A nanobody against a Streptomyces tetratricopeptide repeat protein

One asparagine stood out at this site: it sat in a helix and hydrogen-bonded directly to the backbone of the binder's longest loop. It belonged to our target, a tetratricopeptide repeat protein from Streptomyces, and the binder was a nanobody of 125 residues. Every structure and every verdict on binding here came from prediction, and none was measured.

The target sequence was: MVLAQREHSLGNAHPHALASRNDLALAYQDAGDLDRAIPLLQTTLAERERILGDTHPHALTSRNNLALAYQDAGHLDRAIPLYQAALTQREQVLGDAHPDTVASRNNLASAVKLRLCGNQRQEPQQPA

The starting nanobody, numbered sequentially rather than by an antibody scheme, was: QVQLVESGGGSVQAGGSLRLSCAASGNTFSIGVMGWFRQGPGKEREGVASIRRRGGNTYYTDSVKGRFTISQDNAKNTIYLQMNSLKPEDTAMYFCAGSQLRIPGEGSEEYIDYWGRGTQVTVSS

A model of the two together, with the target as the first chain:
């Protein structure tokens, strides 16, 4: 039937391609190859937000992973807006007391602290 | 496609010990955090322990701190849960779980991307 064939085509191709790109991004991130990881993480986040929505757990996972990659690369001005967006959505969806909201708040606070210390001293800082 | 397979469950008297294992196969580098959830009779499933694969950060729920130890062998894509000083309240189906998260967190069930089938742990008085 036409609907079953269309669904089969879309399902097989689309999820496999996204999953493969995401897997590669995470492998690069784990290896510390942030120059290769970050573009793939950016693409994964954009696709998950488009397909699943901004508040879907998989989109929020991608946002947090991208924020960590920016933080590890020393791009705190890029990491902090992602942590803020994740925290705002966690508060809205899960509430202030939810453990994942608390974790998001702690992640944001750590990144802000790192940026403030780096900006004030203008010296190499040990990785956080 | 990721598959998680638990082993090591069984029956033991209170005060005893068990060691659970969970082996991951397939696209295992998608997994950033692995851990254990449990569901006791008539209870909701709850997080027990987790370990961040990179860096080894661990989390334990309060009721198991000091008694349970999570560990990993990343070369074998396997995590372990050493359960000491077992109590009847630890009786549950134990599920291996995996997440694509790379940052530390308490590991809410909704972030879990992969589930094992579970292994039963029974602790008698």

That asparagine was target Asn65, and its partners were Gln100 and Arg102 in the binder's CDR3 loop. Beside them, binder Leu101 and Ile103 lay against the same helix, while binder Ser108, Glu110 and Tyr111 met target Arg90 and Asp100. Each candidate carried mutations in the binder and was compared with the parent, the best design up to that point.

We began with p.Arg102Asn in CDR3, whose predicted affinity was far lower than the parent's. The arginine had formed a salt bridge with target Asp30 and rested against Leu26, Gln29 and Asn65. With asparagine, no reliable binding arrangement emerged, probably because a short, neutral side chain supplied neither the reach nor the charge.

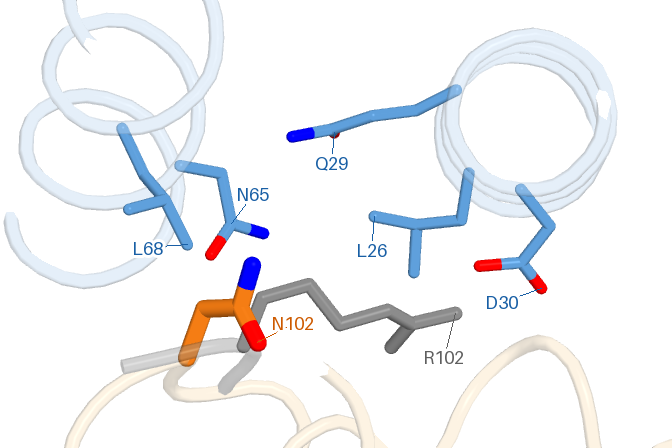
Here is p.Arg102Asn, with the old side chain gray, the new one orange, and target residues, including Leu26, Asp30 and Asn65, blue. These views use one predicted model apiece and draw its polar contacts as dashes; the text counts only contacts that most of the models share.

With p.Phe29Pro in CDR1 and p.Leu101Glu, p.Arg102Pro and p.Tyr111Glu in CDR3, the binder was expected to bind far less avidly. The old side chains had touched the target from Asp23 across to Arg90 and Asp100, and the candidate could not be placed with confidence. Proline lacks a backbone amide hydrogen, a possible problem opposite target Asn65, but no single mutation could be blamed.

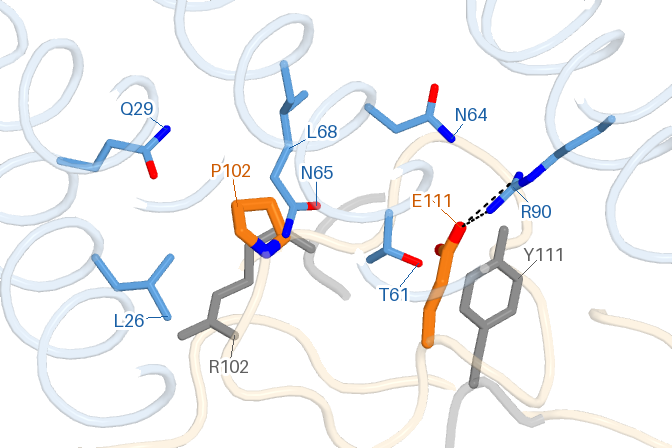
Mutations p.Arg102Pro and p.Tyr111Glu appear with target Leu26, Asn65 and Arg90.

Together, p.Gln100Gly, p.Arg102Pro, p.Ile103Phe and p.Glu106Ile appeared to impair modelled binding severely. No convincing complex formed. Glycine removed the side chain that had hydrogen-bonded to target Asn22, and proline removed the charge facing target Asp30. Placing both in CDR3 may also have reshaped the loop.

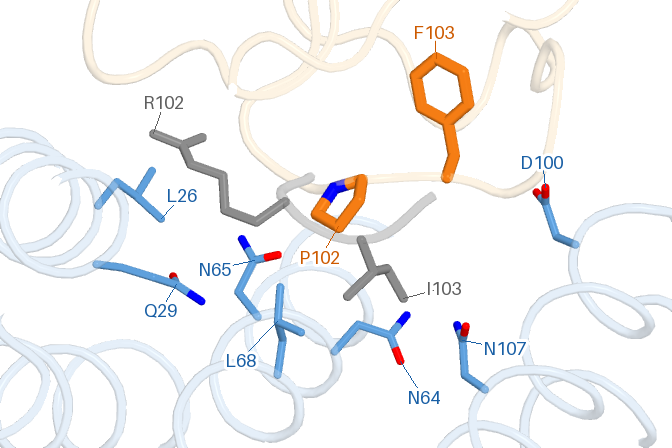
Overlaid on the parent's pose, p.Arg102Pro and p.Ile103Phe appear with target Leu26, Asn65 and Leu68.

If p.Asn27Asp and p.Ile103Tyr were introduced, the prediction went, binding would weaken sharply. Asn27 in CDR1 had only grazed target Asp23, while Ile103 had nestled against target Asn64 and Leu68. The candidate found no dependable position. An acid beside an acid, or a large ring in a snug space, could each have been responsible.

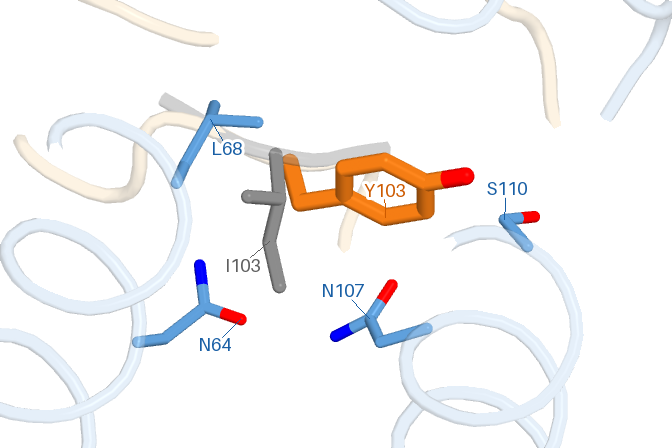
Mutation p.Ile103Tyr is shown with target Asn64, Leu68 and Asn107.

With p.Leu101Glu and p.Ile103Phe introduced, computed affinity fell steeply. These aliphatic CDR3 residues had covered target Thr61, Asn64 and Leu68, and without them the binder's placement became uncertain. Burying a charge is costly, as is accommodating a rigid ring, and this pair did not separate the two.

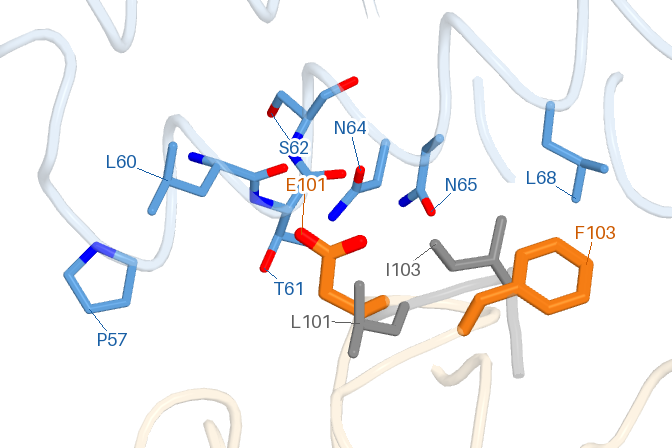
Overlaid on the parent's pose, p.Leu101Glu and p.Ile103Phe appear with target Thr61, Asn64 and Leu68.

As for p.Arg102Gly, it was predicted to bind much more loosely. Glycine left nothing to pair with target Asp30 or lean on Leu26, and no credible complex remained. Like asparagine, it could in principle have kept the backbone bond, which suggested that the arginine side chain itself mattered.

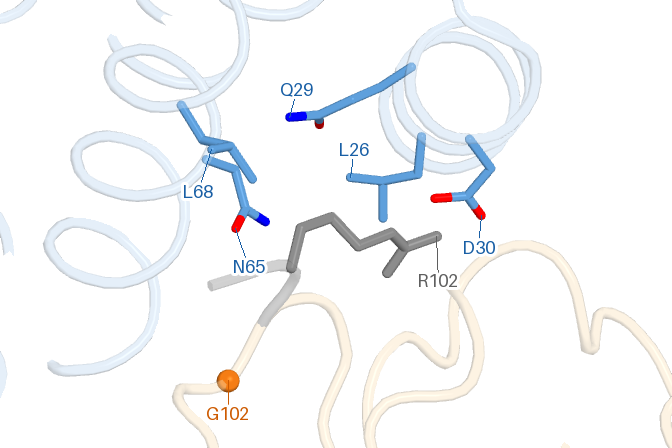
Overlaid on the parent's pose, p.Arg102Gly appears with target Leu26, Asp30 and Asn65.

The candidate with p.Phe29Pro and p.Ser30Thr in CDR1, p.Arg54Lys in CDR2 and p.Ile103Val in CDR3 had higher predicted affinity than the parent. Proline gave up phenylalanine's packing against target Asp23 and Ala27 and just brushed Asp30. Threonine touched as lightly as serine had, lysine kept the hydrogen bond to target Asp30's backbone, and the smaller valine still fitted target Asn64 and Leu68. These contacts did not explain the gain. All four mutations were carried into the new parent.

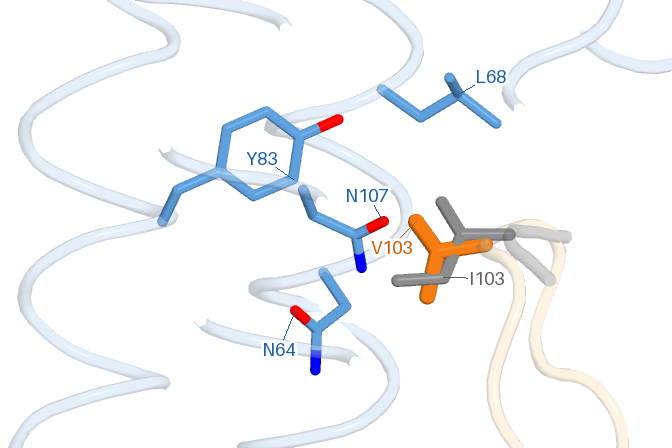
Mutation p.Ile103Val is shown with target Asn64, Leu68, Tyr83 and Asn107.

With p.Asp113Gln, late in CDR3, the binder was expected to bind far less avidly. The aspartate, originally hydrogen-bonded to target His58, only skimmed it in this parent, yet glutamine left no trustworthy complex. So faint a contact hardly accounted for that; perhaps the aspartate also supported the loop's shape.

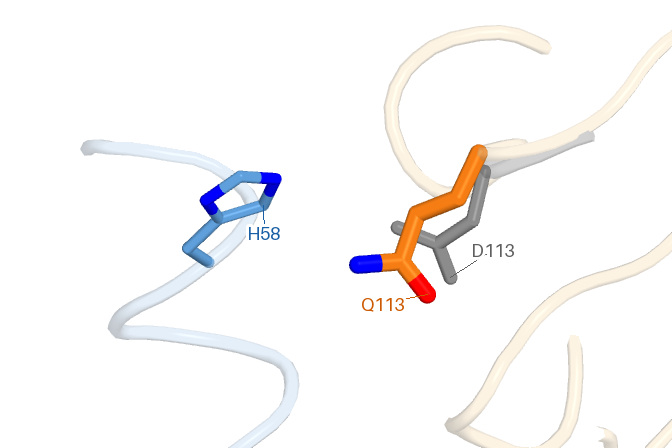
Overlaid on the parent's pose, p.Asp113Gln appears with target His58.

Combining p.Lys54Gln and p.Tyr59His in CDR2 with p.Val103Pro and p.Ser108Arg in CDR3 appeared to impair modelled binding greatly. Tyr59 had lacked a steady partner, but Ser108 had hydrogen-bonded to target Asp100 through both backbone and side chain. The binder no longer settled reliably. Arginine may have been too large despite its complementary charge, or proline may have distorted the loop.

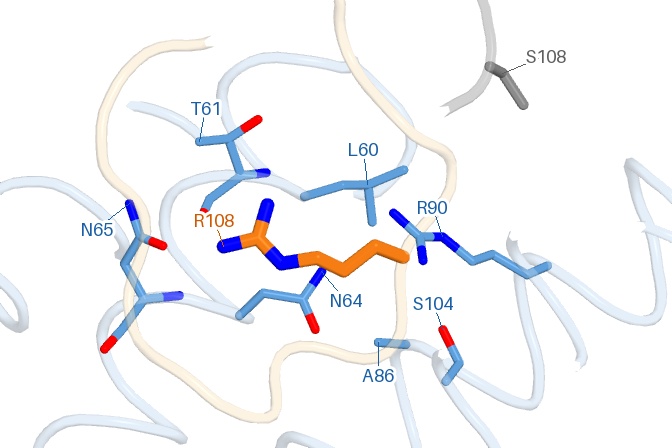
Overlaid on the parent's pose, p.Ser108Arg appears with target Leu60, Asn64 and Arg90.

If p.Arg52Ile, p.Arg102Asp, p.Val103Ile and p.Asp113Glu were introduced, binding was predicted to weaken drastically. No clear binding mode survived. Arg52 in CDR2 had made no consistent contact, and isoleucine at 103 had been accommodated at the start. The likeliest suspect was binder Asp102, which put a negative charge where arginine had paired with target Asp30.

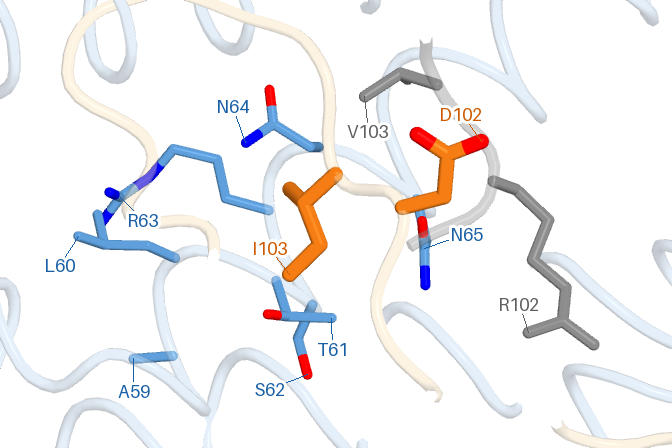
Overlaid on the parent's pose, p.Arg102Asp and p.Val103Ile appear with target Thr61, Asn64 and Asn65.

With p.Lys54Asn, p.Leu101Asn, p.Val103Asn and p.Glu106Asn introduced, computed affinity fell a long way. The original residues had met target Asp30, Thr61, Asn64, Leu68 and Pro99, and their replacements gave no well-defined interface. Polar amides were plausibly poor substitutes for the hydrocarbon at binder positions 101 and 103.

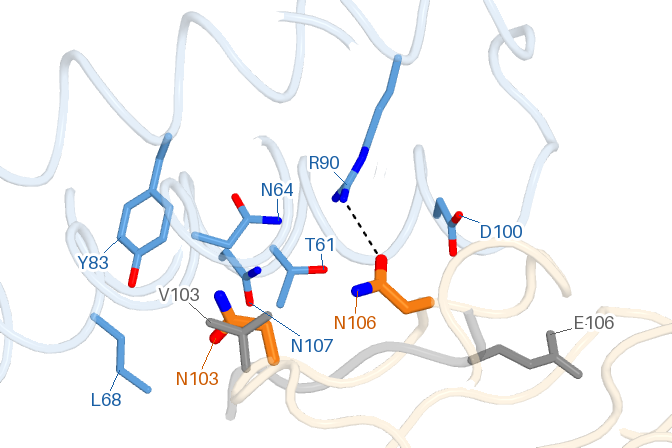
Mutations p.Val103Asn and p.Glu106Asn are shown with target Asn64, Leu68 and Asp100.

As for p.Gln100Gly, p.Leu101Asn, p.Val103Leu and p.Glu106His, this candidate was predicted to bind much more loosely. It lacked the side chains that had engaged target Asn22, Leu26 and Thr61, and its position was unresolved. Leucine kept position 103 hydrophobic, but could not be judged in such company.

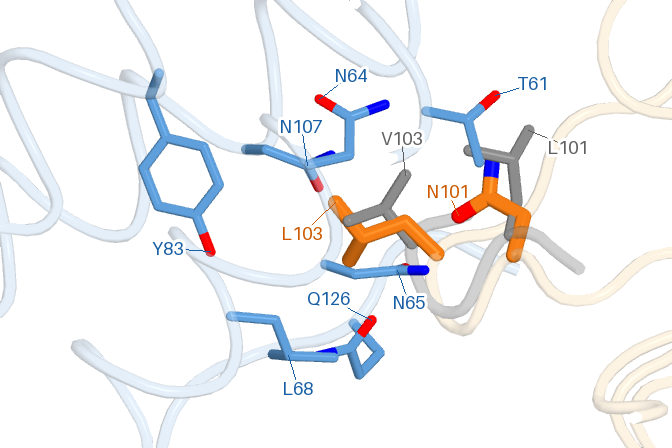
Mutations p.Val103Leu and p.Leu101Asn are shown with target Thr61, Asn64 and Leu68.

The candidate with p.Glu106Leu alone had higher predicted affinity than the parent. This CDR3 glutamate had rested on target Pro99, whereas leucine made no lasting contact, so new packing was not the explanation. Removing a negative charge near target Asp100 may have helped. Earlier replacements had also removed it, but alongside mutations that could have masked a benefit. This candidate became the parent.

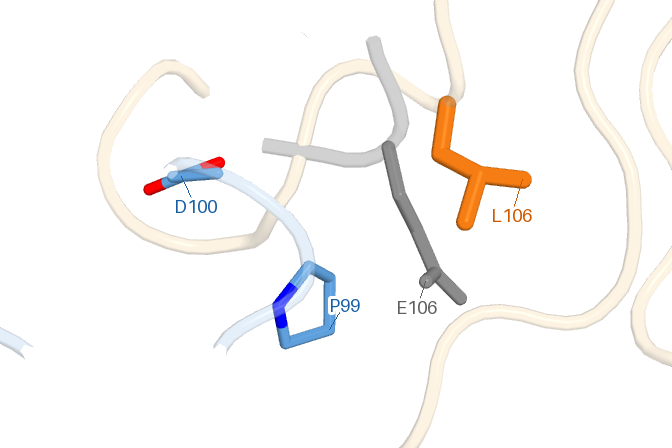
Mutation p.Glu106Leu is shown with target Pro99 and Asp100.

Together, p.Asn27Met, p.Thr30Gln, p.Arg52Tyr and p.Tyr111Trp appeared to impair modelled binding severely. In the parent, Asn27 now hydrogen-bonded to target Asp23 and Thr30 lay against it; both contacts vanished. Position 52 still only brushed target Leu68. Tryptophan packed against target Pro57, Leu60 and Arg90 but lost tyrosine's hydrogen bonds to Asn64 and Arg90. Binder Lys54 also let go of target Asp30, although Leu106 gained a backbone bond to target Asp100. The lost polar contacts probably outweighed the gains.

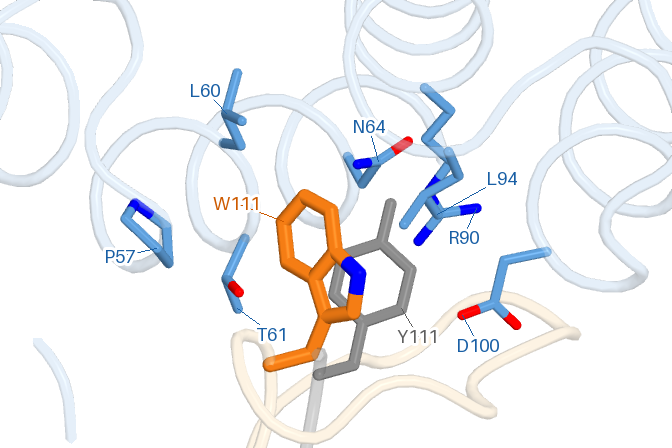
Mutation p.Tyr111Trp is shown with target Pro57, Leu60, Asn64 and Arg90.

If p.Pro29Val and p.Thr30Tyr were introduced into CDR1, binding was expected to weaken greatly. Valine lightly touched target Ala27 and Asp30. Tyrosine kept threonine's packing against target Asp23 and added a hydrogen bond, but binder Asn27 lost its own bond to that aspartate. The ring may have displaced its neighbour.

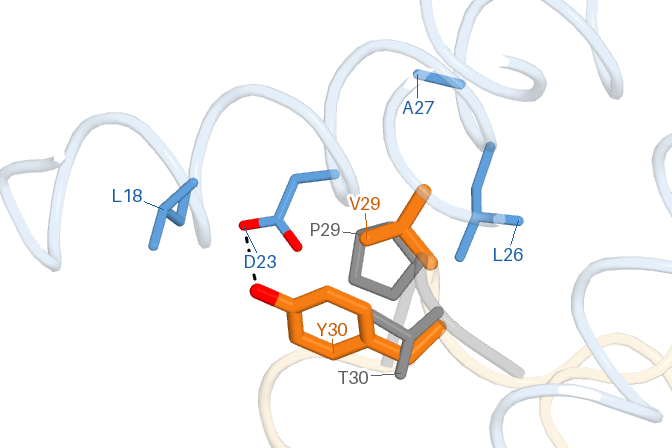
Mutations p.Pro29Val and p.Thr30Tyr are shown with target Asp23, Leu26 and Ala27.

With p.Gln100Gly and p.Leu101Glu introduced, computed affinity dropped sharply. Glutamine had engaged target Asn22, Leu26 and Asn65, and leucine had covered Thr61. No reliable complex emerged, perhaps because the loop became more flexible just as a nonpolar contact became charged.

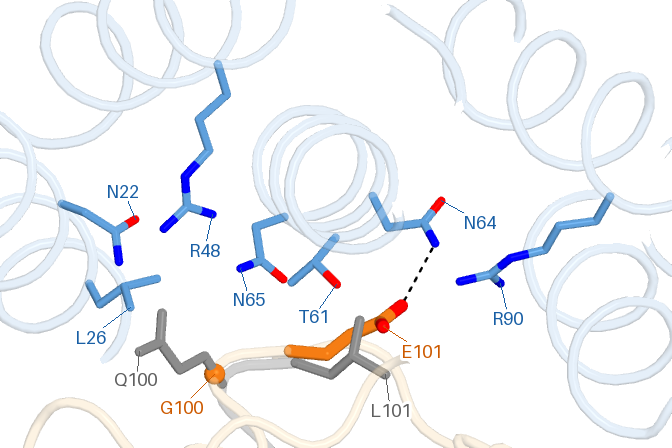
Mutations p.Gln100Gly and p.Leu101Glu are shown with target Asn22, Leu26, Thr61 and Asn65.

As for p.Lys54Arg with p.Glu110Asp, the binder was predicted to bind more tightly. The restored CDR2 arginine traded lysine's bond to target Asp30's backbone for a salt bridge with target Asp72. In CDR3, the shorter acid still touched target Pro57, paired with Arg90 and sat near the like charge of Asp100. Binder Leu106 gained a backbone bond to target Asp100, while Tyr111 lost its bond to target Arg90. The new salt bridge was a plausible cause, though neither mutation was tested alone. Both were carried forward.

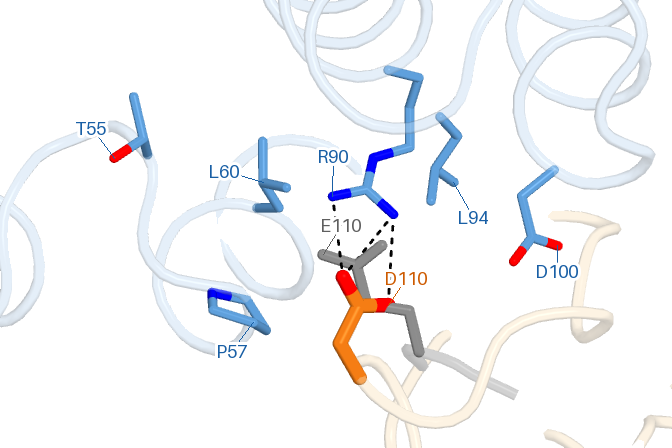
Mutation p.Glu110Asp is shown with target Pro57, Arg90 and Asp100.

With p.Thr30Tyr alone, the binder was expected to bind far less avidly. Tyrosine lay against target Asp23 as threonine had, but binder Asn27 again lost its hydrogen bond there, and Tyr111 lost its bond to target Asn64. A bulky ring in CDR1 seemed to disturb the fit well beyond its own position.

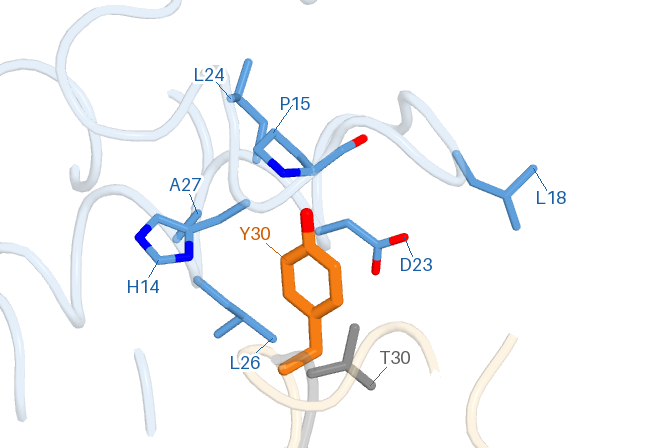
Mutation p.Thr30Tyr is shown with target Leu18, Asp23 and Leu26.

The best design overall therefore carried p.Phe29Pro, p.Ser30Thr, p.Ile103Val, p.Glu106Leu and p.Glu110Asp, with position 54 back at arginine. It was predicted to bind far better than the start, through a confidently modelled interface.

Its sequence was: QVQLVESGGGSVQAGGSLRLSCAASGNTPTIGVMGWFRQGPGKEREGVASIRRRGGNTYYTDSVKGRFTISQDNAKNTIYLQMNSLKPEDTAMYFCAGSQLRVPGLGSEDYIDYWGRGTQVTVSS

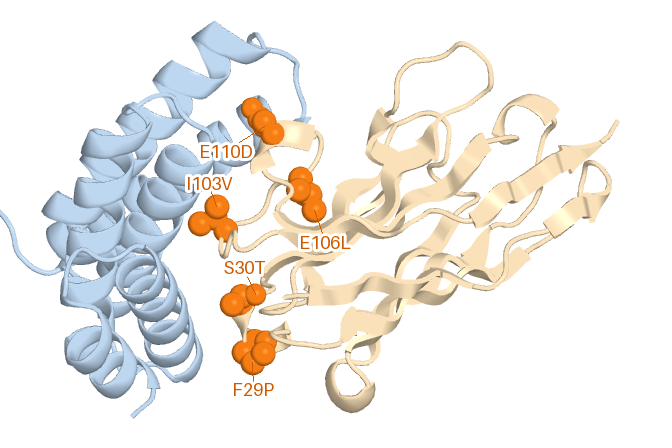
The whole complex shows the target in pale blue and the binder in pale orange, with side chains that differ from the start as orange spheres.

So what did this target want? The predictions favored a CDR3 whose backbone met target Asn65, with Gln100 reaching target Asn22, aliphatic Leu101 and Val103 against the helix, and, most clearly, a long, positive Arg102 paired with target Asp30. Further along, they favored leucine over glutamate at 106, a small Ser108 bonding to target Asp100, an acid at 110 facing target Arg90, Tyr111 bonding to target Asn64, and aspartate over glutamine at 113. At the edges, the favored design set Asn27 and a compact Thr30 against target Asp23, Arg54 against target Asp72, and Tyr59 against target Pro99.

The predictions disfavored stripping the length and charge from binder position 102, or putting tyrosine at 30. They also went against glycine at 100, polar residues at 101 and aromatic rings at 103, although those warnings came only from mutations made in combination.